Nanobody variants against a Neobacillus YpoC family protein

A glutamate projects from an alanine-rich helix near the N terminus of the target, a YpoC family protein from Neobacillus. The binder is a 126-residue nanobody. All structures and outcomes here come from computational prediction and may not match real binding.

Target sequence: MNNRGEAVAAILAEWEGIQKQLAPLFRARDSKNTKKWMERGINLYLQFLYLTNHETYPPINRKRYDQFLFKPVNLEERIEFIKSRPEFYPSYRQLTELMNEQEKQFAKSNIKKKSSRQ

Starting nanobody: EVQLVESGGGLVQPGGSLRLSCAASGRTDSINAMAWFRQAPGQEREFVAGIGWISGYTLYADSVRGRFTNSRDNSKNTLYLQMNSLRAEDTAVYYCAAIDLGRGLSGRSTEQYDYWGQGTLVTVSS

In silico complex, binder last:
Amino acid sequence: MNNRGEAVAAILAEWEGIQKQLAPLFRARDSKNTKKWMERGINLYLQFLYLTNHETYPPINRKRYDQFLFKPVNLEERIEFIKSRPEFYPSYRQLTELMNEQEKQFAKSNIKKKSSRQ
Amino acid sequence: EVQLVESGGGLVQPGGSLRLSCAASGRTDSINAMAWFRQAPGQEREFVAGIGWISGYTLYADSVRGRFTNSRDNSKNTLYLQMNSLRAEDTAVYYCAAIDLGRGLSGRSTEQYDYWGQGTLVTVSS
Repeated sequence: MNNRGEAVAAILAEWEGIQKQLAPLFRARDSKNTKKWMERGINLYLQFLYLTNHETYPPINRKRYDQFLFKPVNLEERIEFIKSRPEFYPSYRQLTELMNEQEKQFAKSNIKKKSSRQ
Repeated sequence: EVQLVESGGGLVQPGGSLRLSCAASGRTDSINAMAWFRQAPGQEREFVAGIGWISGYTLYADSVRGRFTNSRDNSKNTLYLQMNSLRAEDTAVYYCAAIDLGRGLSGRSTEQYDYWGQGTLVTVSS
């Protein structure tokens, strides 16, 4: 029954694994492998976004970011920043913020789901 | 393209143990997650256990939790399923499956998996 909570635990475990891979790659300035692992991280964030909003991932047709109820502020601009320069450390910091913020959005989605009251 | 080959199936008595292996070959750097499914005669394939390829985080079907252990050896691109305390209802063809990099993490539905092995038969009978 808590398949969504189980899925979030799996997502957060994978994110920790990706972070462990990325840290030495940034230190070594290994742009090719950093980009590869950042792409894994971006896809993981999108899974989290869709899961939080009760949407199937991967979708048949991608939704516009403004169609998600439970999302970080300025999500579209932040994702575009990350995708434009995935090998840059500021992109990694931004992705880390998105992951943290999405976890808070997931908690909010569960509160509204369990209760008719805000 | 990823190819998956299962091995380790066989005949075992109730209460016994078996260890299944799934060797991945081809473009194994495109694997995001792997899982075991099983199919008994006349039934649909059902999820047994899944594993995130990077973290090793494992999900189990309730029917096997505590009896089966999923694990991986990244250096050999091999997924293992240790099956203990086997029961007659565990009799099935066991399939290895994998999810491609551009997709989600492991899930419980067959539709989420891009690559499939040919299966290995496990028979639990006295």

Residues are numbered sequentially along each chain, with no antibody numbering scheme. Every swap is in the binder, and each variant is built on and compared with the running best. At first that is the starting design, which has no reliable modelled position on the target.

Variant 1. G102L adds a branched hydrophobic side chain to CDR3, where the glycine has no contacts that can be assigned. The variant comes out behind in the prediction and is dropped. Its placement is just as uncertain as the start's, so contacts cannot explain the loss.

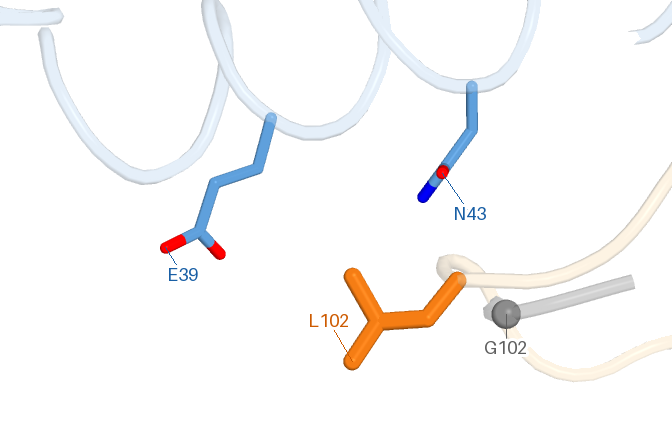
G102L is shown near target Glu39 and Asn43, with the old side chain gray, the new one orange and the target's residues blue. Each close-up shows one of several predicted models, with close polar atoms joined by dashes; a bond that most other predictions lack is treated as absent in the text.

Variant 2. G107F puts an aromatic ring on another CDR3 glycine with no assignable contacts. Predicted binding is much stronger, and this becomes the running best. The nanobody now takes up a defined pose, with Phe107 resting on target Ala10. Alanine leaves room on a helix surface for a ring to lie close, which may help settle the binder; replacing a flexible glycine could also stiffen the loop.

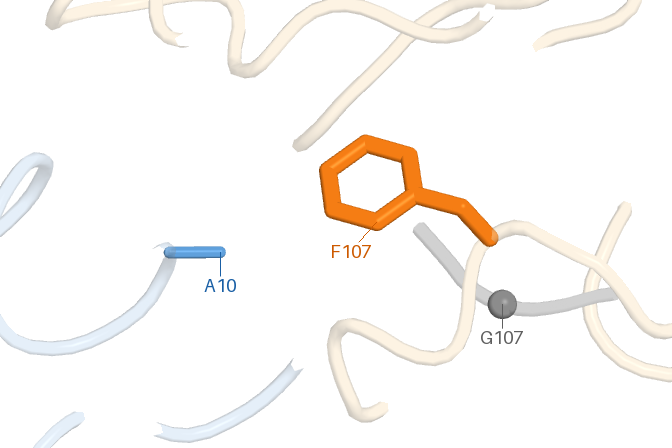
G107F is shown with target Ala10.

Variant 3. D29G+Y57T shortens a residue in each of CDR1 and CDR2. Binder Asp29 only grazes target Lys36 and Arg40, while binder Tyr57 lies across target Ala9, Ala10 and Ala13. The pair underperforms in silico and is not kept. Gly29 still brushes Arg40, but Thr57 reaches only Ala13. Reduced cover of the alanine patch is the likelier cause, although losing a negative charge near basic target residues may contribute.

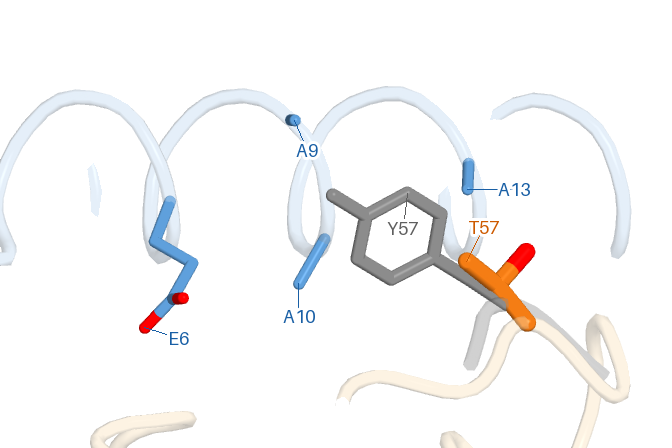
Y57T is shown with target Glu6, Ala9, Ala10 and Ala13.

Variant 4. I31E+S55Y changes CDR1 Ile31, which lightly touches target Arg40, and CDR2 Ser55. The serine sits against target Ala13 and Glu14, hydrogen bonding to the glutamate through both backbone and side chain. The result is a large predicted loss, and both swaps are discarded. No dependable pose remains. Tyrosine is probably too bulky to stand in for a serine held so close to the helix, but the new charge at position 31 cannot be ruled out.

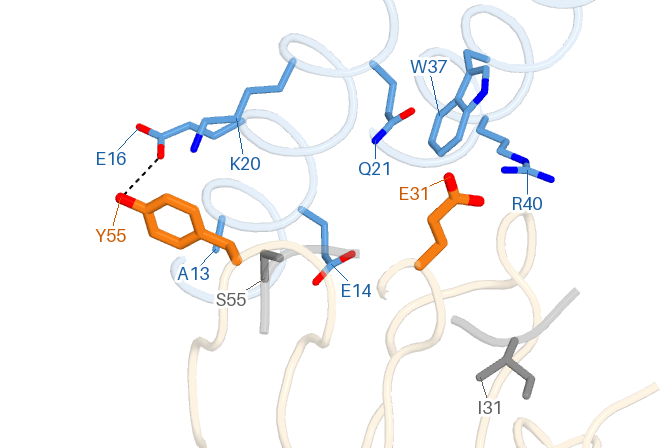
S55Y and I31E are shown among target residues including Ala13, Glu14, Trp37 and Arg40.

Variant 5. G52N introduces an amide at a CDR2 glycine that makes only glancing contact with target Glu14. Predicted binding is sharply reduced, so the running best stands. The model can no longer place the nanobody with confidence. Asparagine can in principle donate a hydrogen bond to glutamate, so its shape or reach may be what fails to fit here.

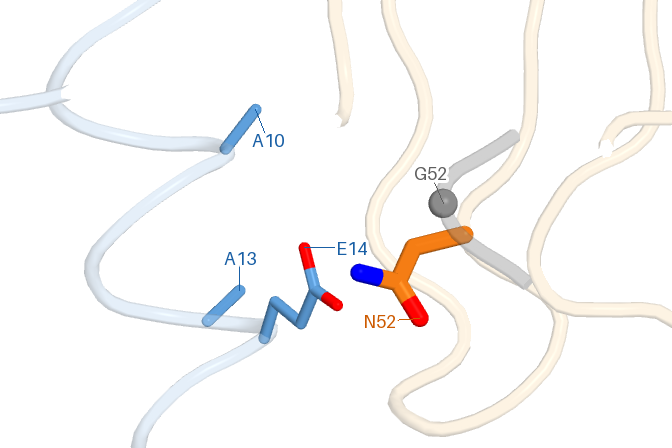
G52N is shown with target Ala10, Ala13 and Glu14.

Variant 6. L59H replaces a CDR2 leucine that leans on target Glu6. Predicted binding is weaker, and the leucine stays. His59 keeps the contact and even adds a hydrogen bond to Glu6, so the contacts alone do not account for the result. A fairly exposed hydrogen bond may be worth little, since water offers the glutamate the same thing.

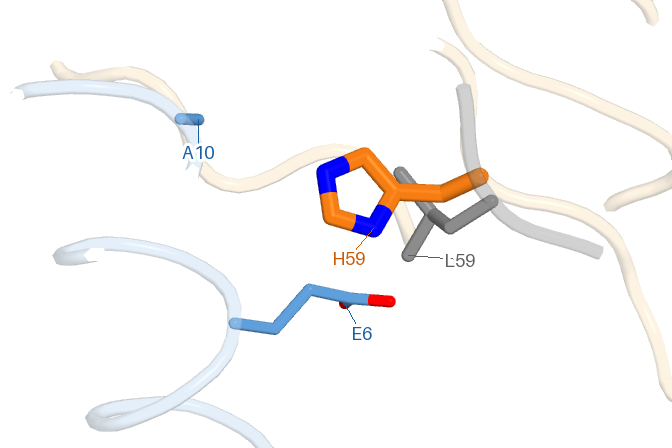
L59H is shown with target Glu6 and Ala10.

Variant 7. W53L+Y57F alters CDR2 twice. Binder Trp53 just brushes target Glu14, and binder Tyr57 covers target Ala9, Ala10 and Ala13. This variant comes out ahead in the prediction, and both swaps are carried forward. Leu53 and Phe57 touch the same residues as their predecessors, which leaves the gain without an obvious source. A ring with no hydroxyl may suit the nonpolar alanines, or the loop may sit more easily without a bulky tryptophan.

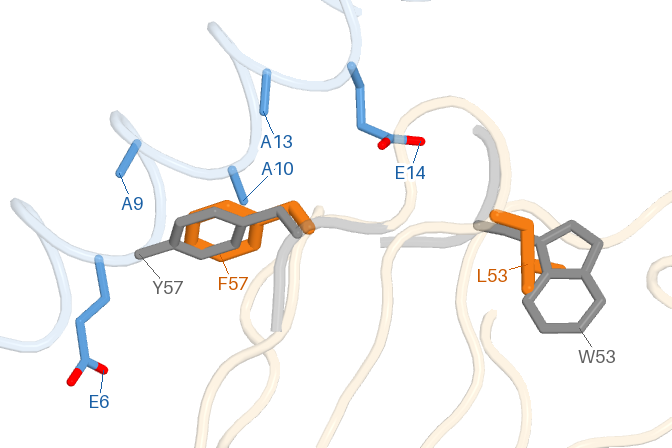
Y57F and W53L are shown with target Glu6, Ala9, Ala10, Ala13 and Glu14.

Variant 8. S55D+R103D places an aspartate in each of CDR2 and CDR3. Binder Ser55 is hydrogen bonded to target Glu14, and the backbone of binder Arg103 to target Gln47. The variant falls far behind in the prediction and is set aside. Its pose becomes unreliable. Asp55 would exchange a hydrogen bond donor for a negative charge beside Glu14, a plausible source of repulsion, though the charge reversal at position 103 may also matter.

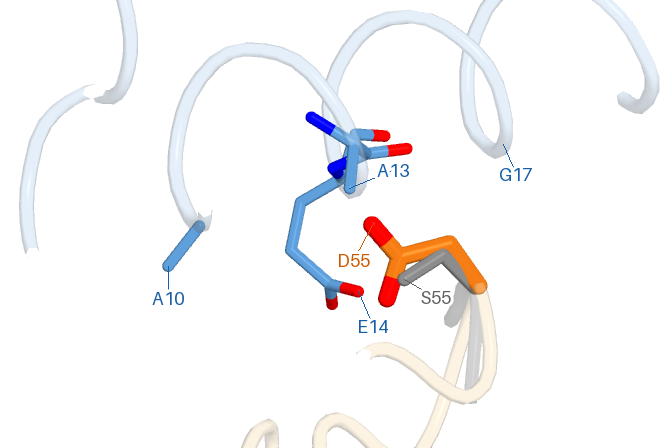
S55D is shown with target Ala10, Ala13, Glu14 and Gly17, with the variant laid onto the earlier design's pose.

Variant 9. I54P+S55N+L105R changes binder residues gathered around target Glu14. Ile54 bonds to it through the backbone and also lies against target Gly17, Ile18 and Trp37. Ser55 hydrogen bonds to it as well, and CDR3 Leu105 nestles against target Ala10, Ile11 and Glu14. Predicted binding is far weaker, and none of the swaps is kept. The complex loses its defined arrangement. Any of them could be responsible: proline has no backbone NH to donate, asparagine is larger than serine, and arginine brings charge to a largely nonpolar spot.

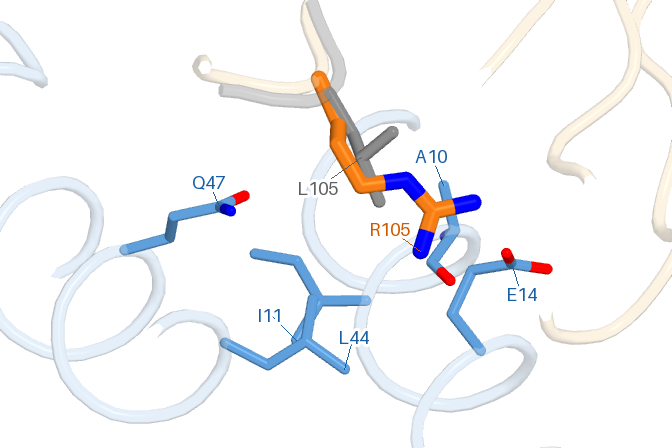
L105R is shown with target Ala10, Ile11, Glu14, Leu44 and Gln47, with the variant laid onto the earlier design's pose.

Variant 10. S55F changes only the serine that sits on target Ala13 and bonds to Glu14. It underperforms badly in silico, and Ser55 is retained. Again no trustworthy pose emerges, and this time the effect belongs to position 55 alone. Together with the tyrosine, aspartate and asparagine variants, it suggests that the position needs a very small side chain able to donate a hydrogen bond.

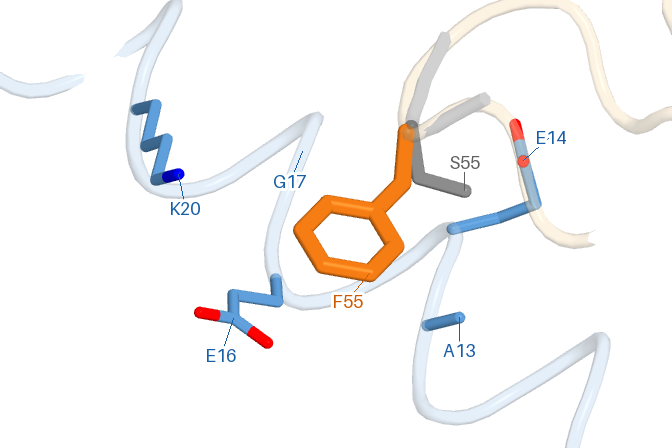
S55F is shown with target Ala13, Glu14, Glu16, Gly17 and Lys20.

Variant 11. R108L replaces a CDR3 arginine that lies along target Glu6 and forms a salt bridge with it. A large predicted loss follows, so the arginine stays. Leu108 only skims target Asn3 and Glu6, and binder Leu105 loses its contact with target Ile11. The charge pair probably anchors this end of CDR3 and helps keep the nearby leucine seated.

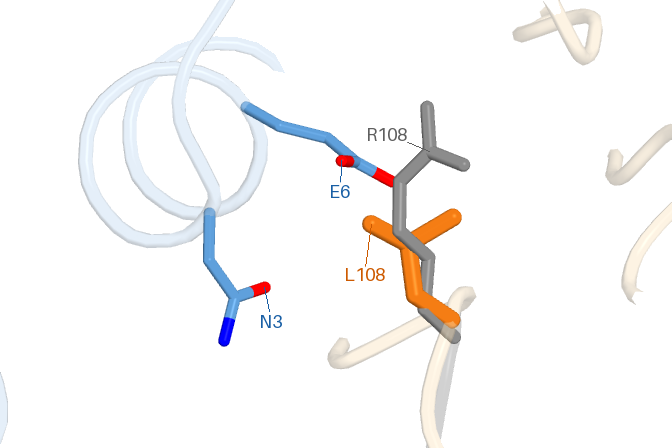
R108L is shown with target Asn3 and Glu6.

Variant 12. G52T+G104Q+D114A alters CDR2 and CDR3 together. Binder Gly52 is in faint contact with target Glu14, and binder Gly104 with target Gln47 and Tyr57; Asp114 has no lasting contact. Predicted binding is improved, and the variant becomes the running best with all its swaps. Thr52 presses against Glu14 and hydrogen bonds to it, while Gln104 bonds to the backbone of Gln47 and rests on the target's Tyr57. Elsewhere, binder Phe107 leaves Ala10, Ile54 leaves Ile18, and Arg108 keeps its salt bridge but no longer packs against Glu6. The new polar contacts plausibly outweigh these losses, though no single swap can be credited. Threonine's compact hydroxyl seems to fit where asparagine's longer amide does not.

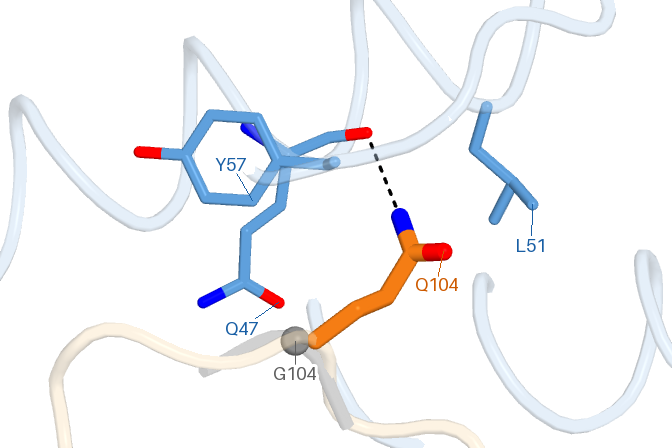
G104Q is shown with target Gln47, Leu51 and Tyr57.

Variant 13. L101P+R103K changes CDR3, where Leu101 lies against target Arg40, and Arg103 touches target Pro58 and bonds to Gln47 through its backbone. Predicted binding is reduced, and the pair is dropped. Lys103 preserves the Gln47 bond, and new backbone hydrogen bonds link Pro101 to target Asn43 and binder Leu53 to Glu14. However, the packing on Arg40 and Pro58 disappears. Those side-chain contacts may be worth more than the added bonds, or proline may strain the loop.

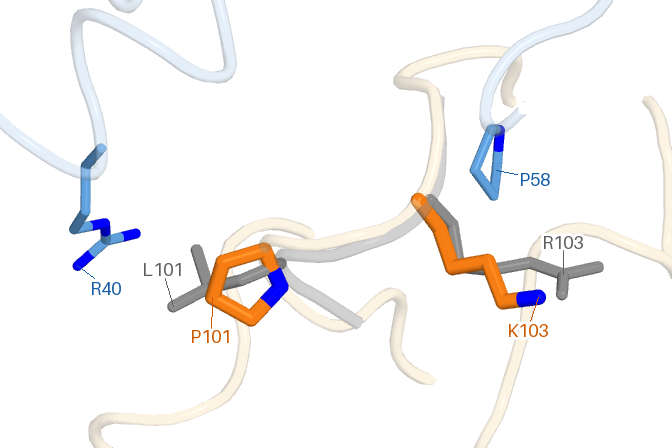
R103K and L101P are shown with target Arg40 and Pro58.

Variant 14. I54Q+L105Y gives polar groups to two aliphatic binder positions. Ile54 contacts target Glu14, Gly17, Trp37 and Arg40 and has a backbone bond to Glu14; Leu105 sits on target Ala10 and Ile11 and has a backbone bond to Gln47. The variant comes out well behind in the prediction and is not carried forward. Gln54 retains only Trp37. Tyr105 stays on Ala10 and reaches Glu14 with a hydrogen bond, but gives up Ile11 and Gln47. Both backbone bonds are gone, suggesting that the original side chains help hold the loops in place as well as covering nonpolar surface.

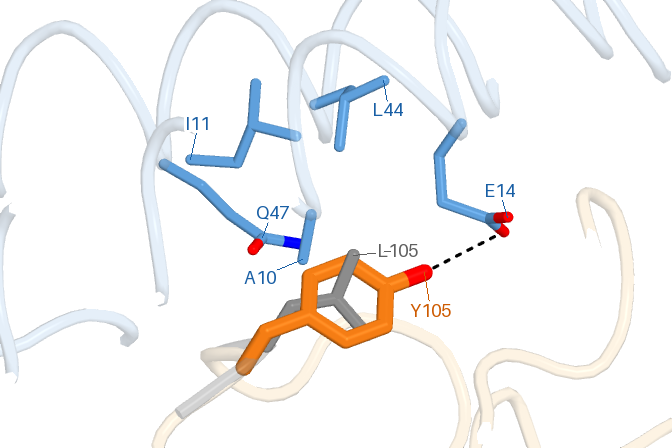
L105Y is shown with target Ala10, Ile11, Glu14, Leu44 and Gln47.

Variant 15. G102L returns in the present background, where the glycine lightly touches target Tyr57 and Pro58. Predicted binding is essentially unchanged, and the running best keeps its glycine. Leu102 merely grazes those residues and target Asn43, so it appears to bury little. The same swap is a predicted loss in the starting design, which shows how an outcome can depend on the surrounding sequence.

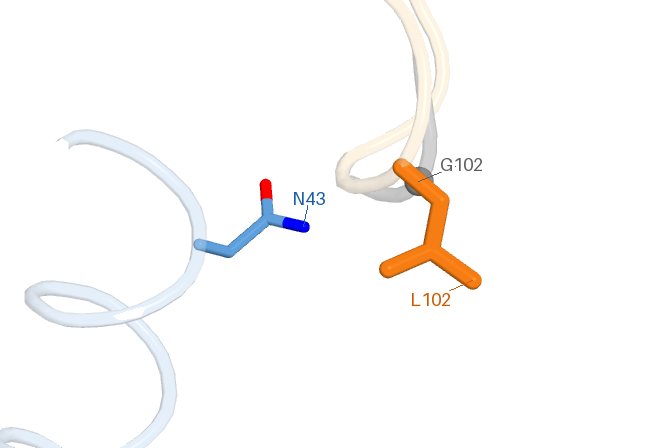
G102L is shown with target Asn43.

Variant 16. F57M+L59Y changes the binder ring spanning target Ala9, Ala10 and Ala13, along with the leucine on target Glu6. The combination underperforms in silico and is discarded. Met57 holds only Ala13, while Tyr59 touches Glu6 and Ala10, and binder Ile54 regains target Ile18. As with threonine, a nonaromatic residue at position 57 covers less of the alanine patch. That is a likely cost, although Tyr59 may share the responsibility.

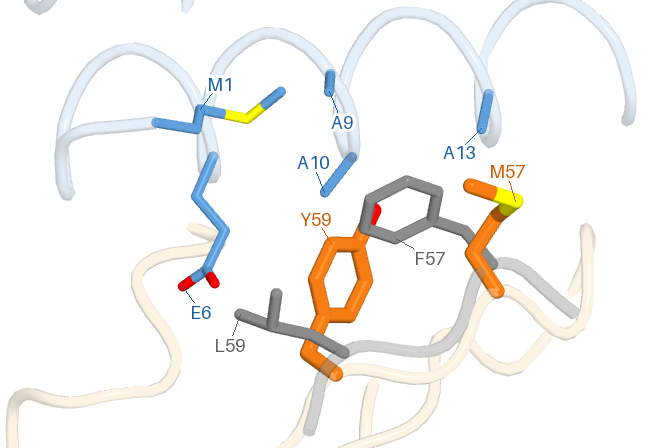
F57M and L59Y are shown with target Met1, Glu6, Ala9, Ala10 and Ala13.

Variant 17. L59F+R108I changes both binder partners of target Glu6, the leucine that packs against it and the arginine that pairs with its charge. Predicted binding is weaker, and neither swap is kept. Phe59 stays on Glu6, but Ile108 only brushes target Asn3. Additional contacts appear from binder Ile54 to Ile18 and from Gln104 to Gln47, along with a hydrogen bond from Ser106 to Asn3. They apparently fail to make up for the missing salt bridge, in line with R108L.

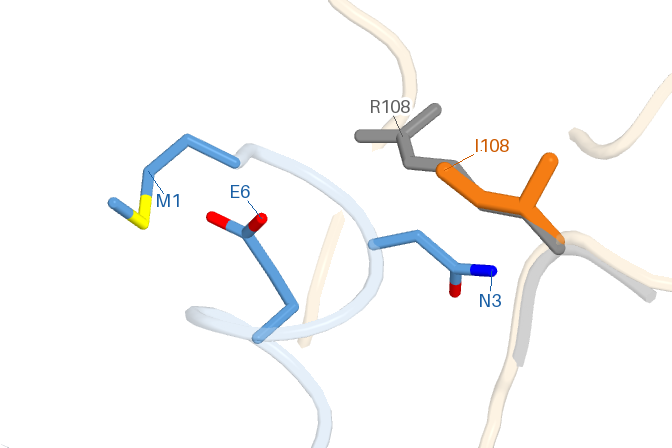
R108I is shown with target Met1, Asn3 and Glu6.

The best design overall is variant 12, carrying G52T+W53L+Y57F+G104Q+G107F+D114A. It far outperforms the start in silico, and its interface is predicted with confidence.

Final nanobody: EVQLVESGGGLVQPGGSLRLSCAASGRTDSINAMAWFRQAPGQEREFVAGITLISGFTLYADSVRGRFTNSRDNSKNTLYLQMNSLRAEDTAVYYCAAIDLGRQLSFRSTEQYAYWGQGTLVTVSS

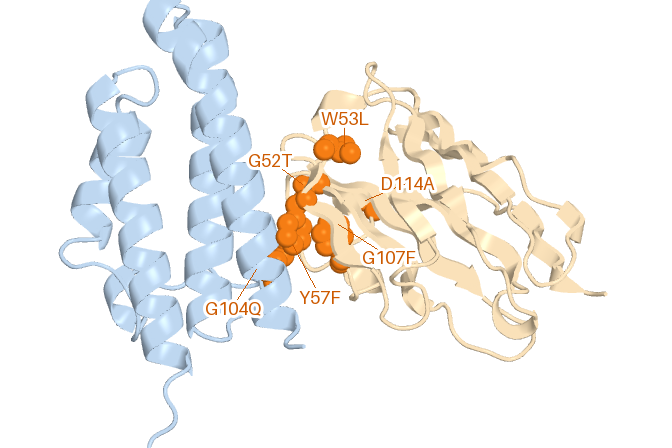
The whole final complex is shown with the target pale blue, the binder pale orange and the side chains that differ from the start as orange spheres.

The predictions favor a binder that surrounds target Glu14 with compact hydrogen bond donors: the hydroxyls of Thr52 and Ser55 and the backbone of Ile54. They also favor a positive charge opposite target Glu6, supplied by Arg108, with Leu59 alongside. Between these glutamates, the target's alanine patch appears to suit a flat aromatic ring at binder position 57. Branched aliphatic side chains fit at position 54, against target Gly17, Trp37 and Arg40, and at position 105, against Ala10 and Ile11.

CDR3 completes the modelled interface. Binder residues 103 to 105 hydrogen bond to target Gln47, while Leu101, Arg103 and Gln104 rest on target Arg40, Pro58 and Tyr57, respectively. Phe107 is worth keeping because it first brings a defined pose, although its Ala10 contact does not persist.

Single swaps argue against asparagine at 52, phenylalanine at 55, histidine at 59 and leucine at 108. Less directly, combined swaps argue against other replacements for Ser55, nonaromatic residues at 57, rings at 59, polar or charged groups at 54 and 105, and proline at 54 or 101. On this target, the predictions tend to favor preserving close packing over trading it for an extra hydrogen bond.